The target was a bacterial gamma-butyrobetaine hydroxylase-like N-terminal domain-containing protein.

Target sequence: MKITTISIFMSDLAIAWDDQTSGVIELKKLRKLCPCAFCSGEKDVFGNVYKGKRTLSENSYRLLRFEKVGLYGIRLFWADGHHDGIYTYEMLKSLTENEN

Starting nanobody, numbered sequentially along the chain: QVQLQESGGGLVQAGGSLRLSCTTSGRTDDILNVSWFRQAPGEEREFVGAILLIADRVDYADSVKGRFTISRDNAKNTFYLQMNSLKTEDTAVYYCAAIDKRVISWGNIYNYWGQGTQVTVSS

All structures and effects described here were computed, and none was measured by experiment.

The first mutant carried Asn108Ile in the binder's CDR3, where the asparagine hydrogen-bonded to target Ser7 and the backbone of Ile8. With this substitution applied, predicted binding was reduced. The complex could not be modelled reliably, but isoleucine has no polar group to supply those bonds, which may explain the loss.

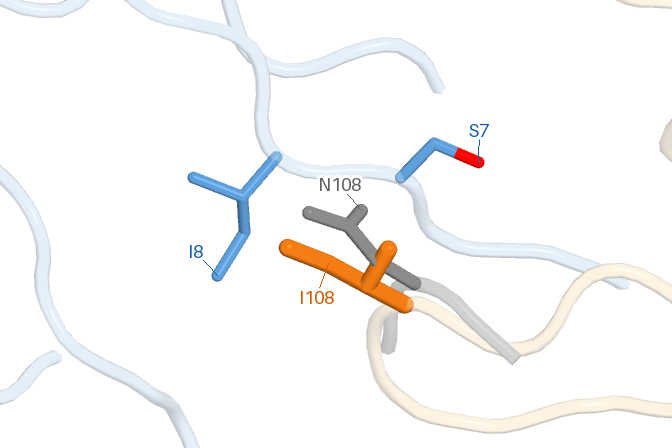
Asn108Ile near target Ser7 and Ile8, with the old side chain gray, the new one orange and target residues blue. In every panel, a dashed line is a polar contact in that particular model; the text counts only contacts that most of the models share.

Lys101Leu changed a CDR3 residue whose backbone hydrogen-bonded to target Thr4 and Thr5 and which lay against Ala16. With leucine there, affinity was expected to decrease. Again no trustworthy pose emerged, leaving the cause unclear.

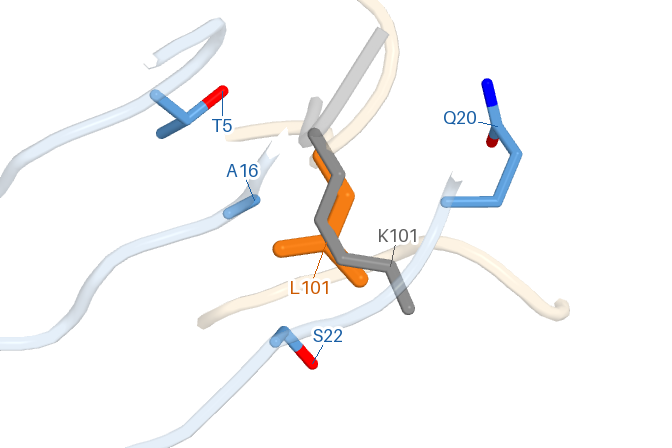
Lys101Leu with target Thr5, Ala16, Gln20 and Ser22.

Lys101Ile replaced the same lysine and came with Gly107Asn, at a CDR3 glycine paired backbone to backbone with target Ile6. The predicted outcome was a loss of affinity. The binder's placement was uncertain, and neither substitution could be blamed alone.

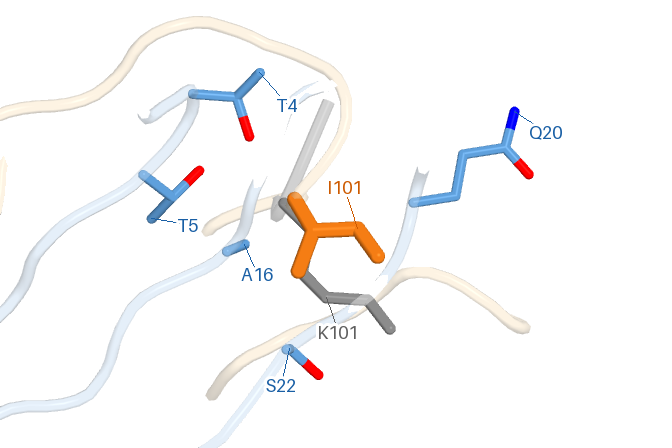
Lys101Ile with target Thr4, Thr5, Ala16, Gln20 and Ser22.

In CDR2, Arg57Lys exchanged a residue that formed a salt bridge with target Asp12. It made the nanobody a tighter predicted binder than the start, and this mutant became the working design. Lysine kept the bridge and also packed against target Phe9, although binder Asn108 lost its bond to the target's Ile8 backbone. The slimmer side chain probably fitted beside the ring while still delivering a positive charge.

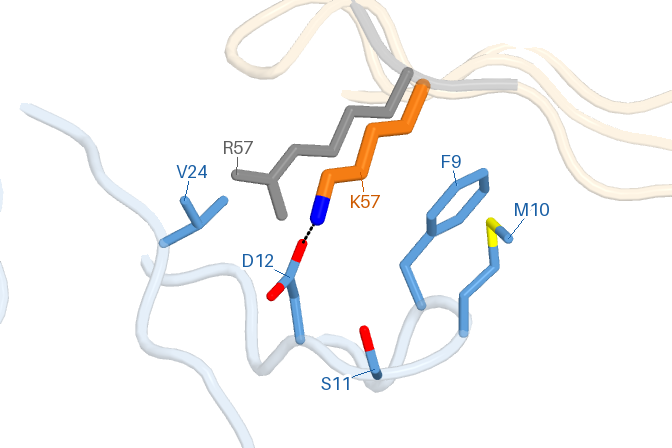
Arg57Lys with target Phe9, Met10 and Asp12.

Leu32Phe altered a CDR1 residue that touched only target Thr5. With it applied, modelled binding was greatly enhanced, and the substitution joined Lys57 in the working design. The ring reached target Ala14, Ile15 and Ala16 as well as Thr5. Small alanine side chains likely left a shallow strand surface that a flat ring could cover. This apparently outweighed the loss of binder Ile54's contact with target Val24 and of the backbone bonds from binder Asp100 and Val103 to target Thr5.

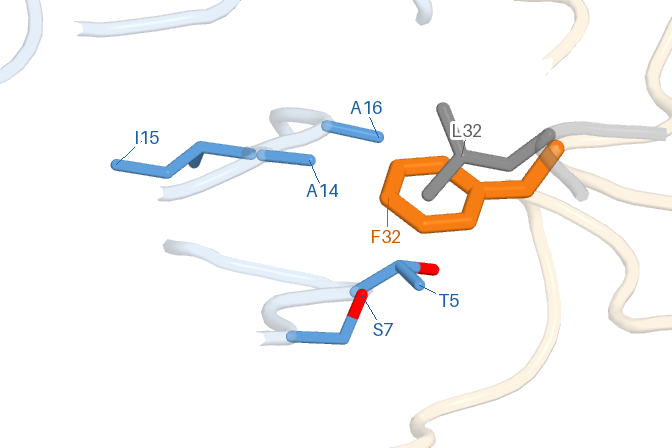
Leu32Phe with target Thr5, Ala14, Ile15 and Ala16.

Phe32Val put a small branched side chain in place of the ring spanning that patch. Computed affinity fell sharply. Valine touched only target Thr5, and binder Lys101 lost its backbone bond to that threonine, though binder Ile54 regained target Val24. Hydrophobicity without reach seemed insufficient, as with the original leucine.

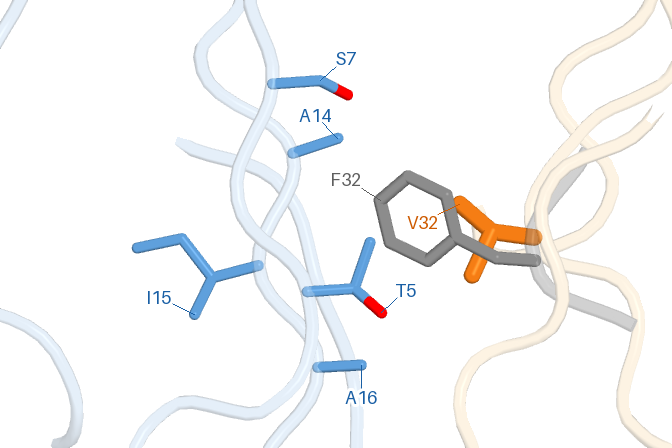
Phe32Val with target Thr5, Ala14, Ile15 and Ala16.

Phe32Gln replaced the same ring with a flexible amide. The prediction was a loss of affinity. Glutamine hydrogen-bonded to target Thr5 but gave up the packing on Ala14 through Ala16. Elsewhere, binder Ile99 gained contact with target Thr5, while binder Lys101 lost its bond there and binder Ala55 left target Val24. A polar contact apparently could not repay the lost aromatic packing.

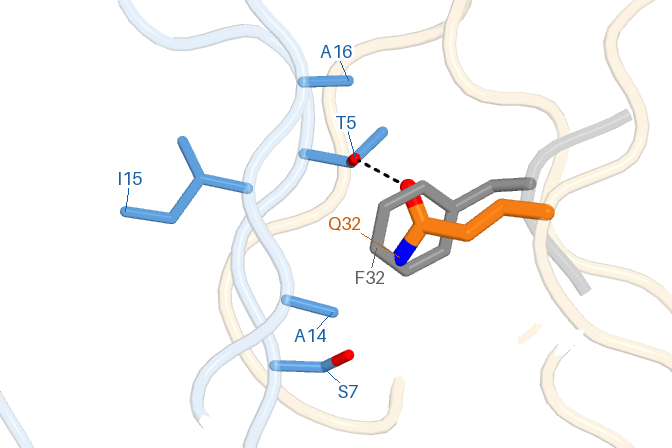
Phe32Gln with target Thr5, Ala14, Ile15 and Ala16.

Ile54Tyr changed a CDR2 residue then resting on target Ala14, Ser22 and Gly23. It made a much looser predicted binder than the working design. Tyrosine kept Ser22 and Gly23 but traded Ala14 for Val24, and binder Lys101 lost its backbone bond to target Thr5. The larger ring may have shifted the binder, though these modest changes hardly explained so large an effect.

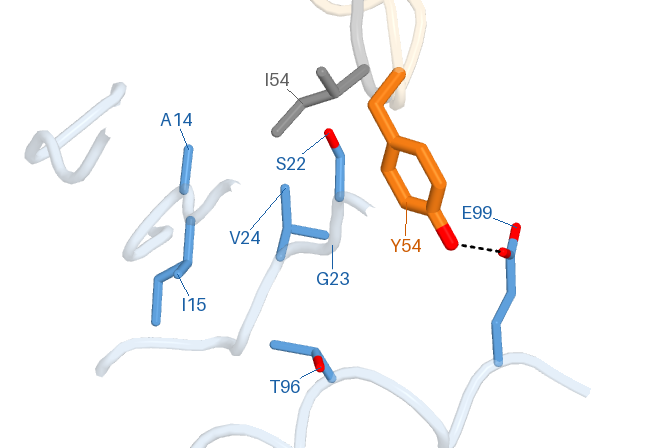
Ile54Tyr with target Ala14, Ser22, Gly23 and Val24.

Trp106Lys replaced the CDR3 tryptophan nestled among target Ile3, Ile6, Phe66, Lys68 and Ile74. With this substitution, predicted binding was greatly reduced. Lysine found no lasting partner, binder Ser105 and Gly107 lost their backbone bonds to target Ile6, and binder Phe32 lost target Ile15. A positive charge probably suited this largely hydrophobic site poorly, and the indole may also have held the neighbouring backbone in place.

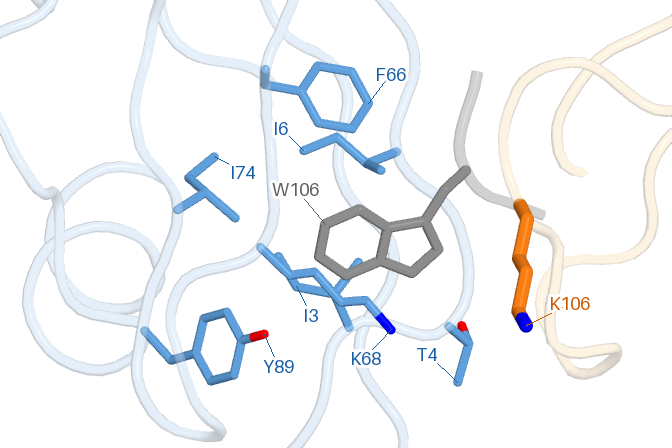
Trp106Lys with target Ile3, Ile6, Phe66, Lys68 and Ile74.

The next mutant combined Asp59Phe, at a CDR2 residue lying against target Phe9 and Met10, with Trp106Met in that same hydrophobic site. With both present, affinity was expected to drop steeply. Phe59 kept the aspartate's contacts and added target Asp12, whereas Met106 retained only target Ile6 and Phe66. Binder Asn33 also took over from Lys57 against target Phe9. An underfilled tryptophan site was a plausible cause, but the substitutions were not tested separately.

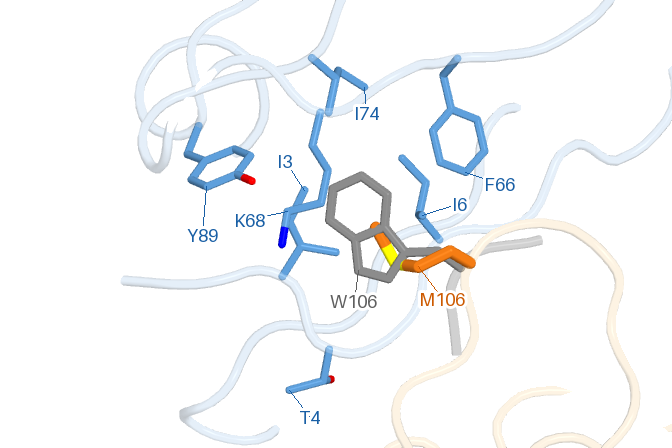
Trp106Met with target Ile3, Ile6, Phe66, Lys68 and Ile74.

Asn108Leu revisited an asparagine that by now only grazed target Ser7 and Ile8. The computed result was a loss of affinity. Leucine packed against Ser7, so the contacts offered no clear explanation. Together with the isoleucine mutant, it suggested that this position preferred a polar side chain to an aliphatic one.

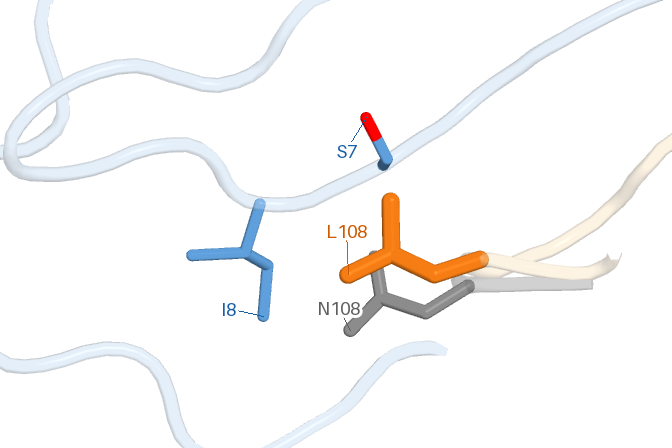
Asn108Leu with target Ser7 and Ile8.

Ile31Leu and Val103Leu came together, the former at a CDR1 residue with no persistent target contact, the latter at a CDR3 residue brushing target Thr4 and Thr5. The pair made a tighter predicted binder, and both entered the working design. Leu31 still had no stable partner, while the Leu103 backbone hydrogen-bonded to target Thr5. A better-seated CDR3 may have helped, although neither substitution could be credited alone.

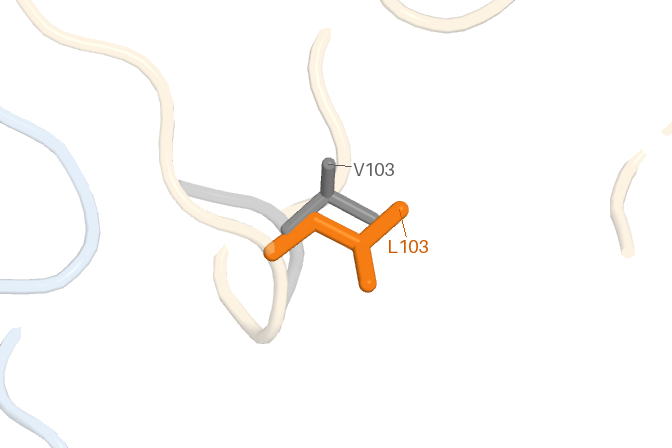
Val103Leu, with no target residue near enough to be drawn.

Gly107Trp replaced the CDR3 glycine whose backbone paired with target Ile6. With tryptophan in place, modelled binding was reduced. The new residue made no sustained contact, and binder Ser105 also lost its bond to Ile6, although binder Phe32 picked up target Ser7. The loop may have needed glycine's small size or conformational freedom to lie along the target strand.

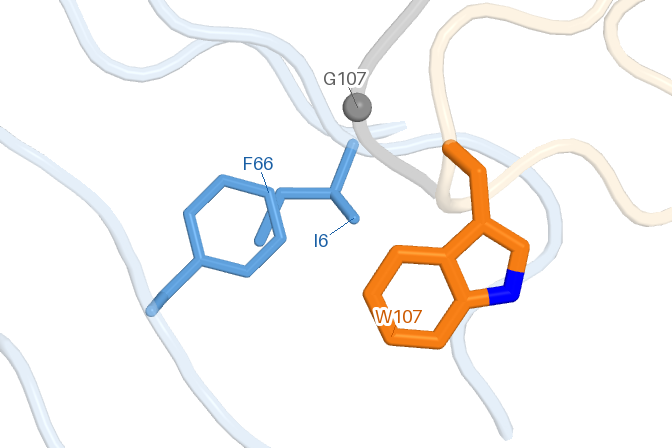
Gly107Trp with target Ile6 and Phe66.

Asp29Glu lengthened a CDR1 side chain that had no regular contact with the target. Predicted affinity stayed about where it was, and the working design kept its aspartate. Glutamate did not engage the target either, so preserving the charge outside the interface presumably changed little.

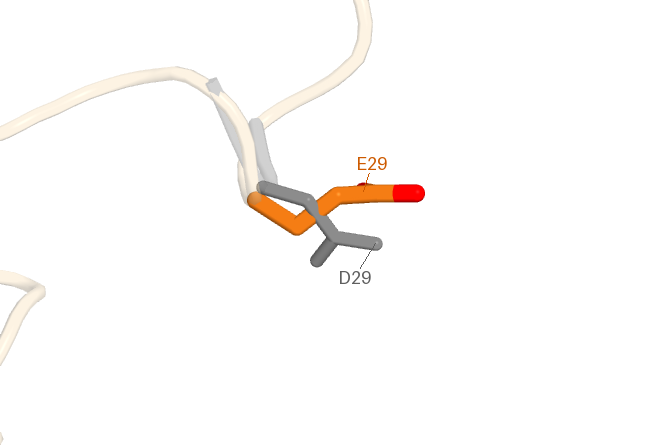
Asp29Glu, with no target residue near enough to be drawn.

Leu52Tyr and Asp59Arg were combined in CDR2, where the leucine touched target Phe9 and Ala14 and the aspartate touched Phe9 and Met10. They made a far looser predicted binder than the working design. No dependable model of the complex resulted. Larger side chains may have crowded target Phe9, but that could not be separated from the charge reversal at binder position 59.

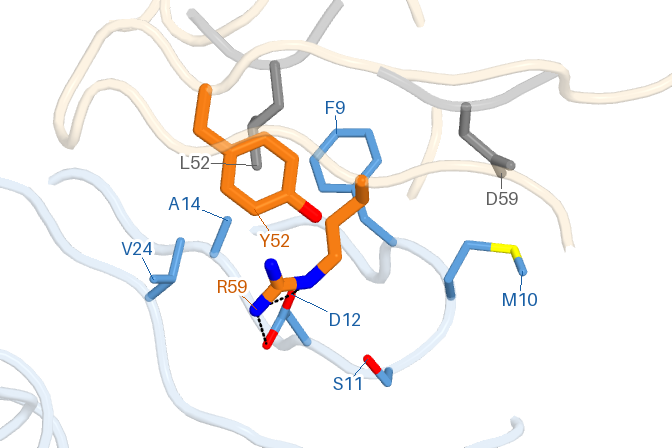
Leu52Tyr and Asp59Arg with target Phe9, Met10, Asp12 and Ala14.

Ser105Asn altered a CDR3 residue whose backbone paired with those of target Thr4 and Ile6. With it applied, computed binding was roughly maintained, and the substitution was not carried forward. Asparagine preserved that pairing, probably because it depended little on the side chain. Binder Ile54 gained contact with target Ala14, while binder Gly107 lost its bond to target Ile6.

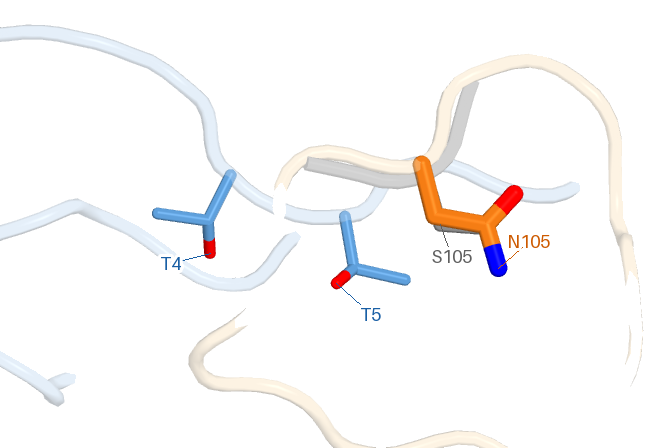
Ser105Asn with target Thr4 and Thr5.

The best design of the series carried Ile31Leu, Leu32Phe, Arg57Lys and Val103Leu. It was predicted to bind far better than the start, with a confidently modelled interface.

Final sequence: QVQLQESGGGLVQAGGSLRLSCTTSGRTDDLFNVSWFRQAPGEEREFVGAILLIADKVDYADSVKGRFTISRDNAKNTFYLQMNSLKTEDTAVYYCAAIDKRLISWGNIYNYWGQGTQVTVSS

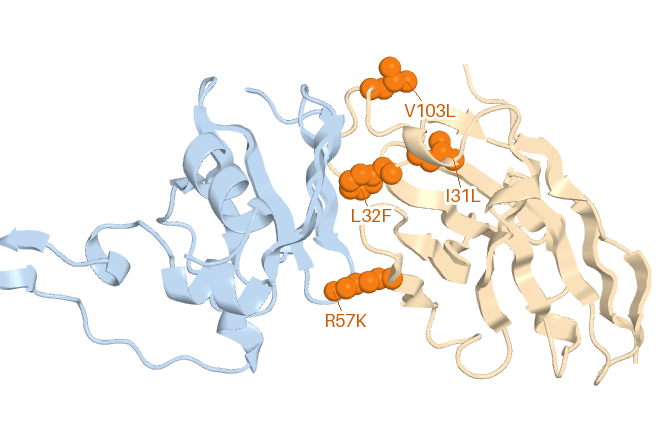
The whole final complex, with the target pale blue, the binder pale orange and side chains that differ from the start as orange spheres.

Overall, the predictions favored a binder with aromatic anchors in CDR1 and CDR3. Phenylalanine at binder position 32 covered target Thr5 and Ala14 through Ala16, a span that leucine, valine and glutamine did not match. Tryptophan at 106 occupied the site lined by target Ile3, Ile6, Phe66, Lys68 and Ile74. Around it, the backbones of binder residues 101, 103, 105 and 107 hydrogen-bonded to the target strand from Thr4 to Ile6. In that loop the models preferred lysine at 101, glycine at 107 and asparagine at 108, accepted serine or asparagine at 105, and favored leucine at 103 when introduced alongside Leu31.

In CDR2, the preferred arrangement set Lys57 against target Asp12 and Phe9 and retained Leu52, Ile54 and Asp59, although positions 52 and 59 were changed only in double mutants. The predictions argued against shrinking either aromatic anchor or making it polar, placing leucine or isoleucine at 101 or 108, and introducing bulky rings at 54 or 107.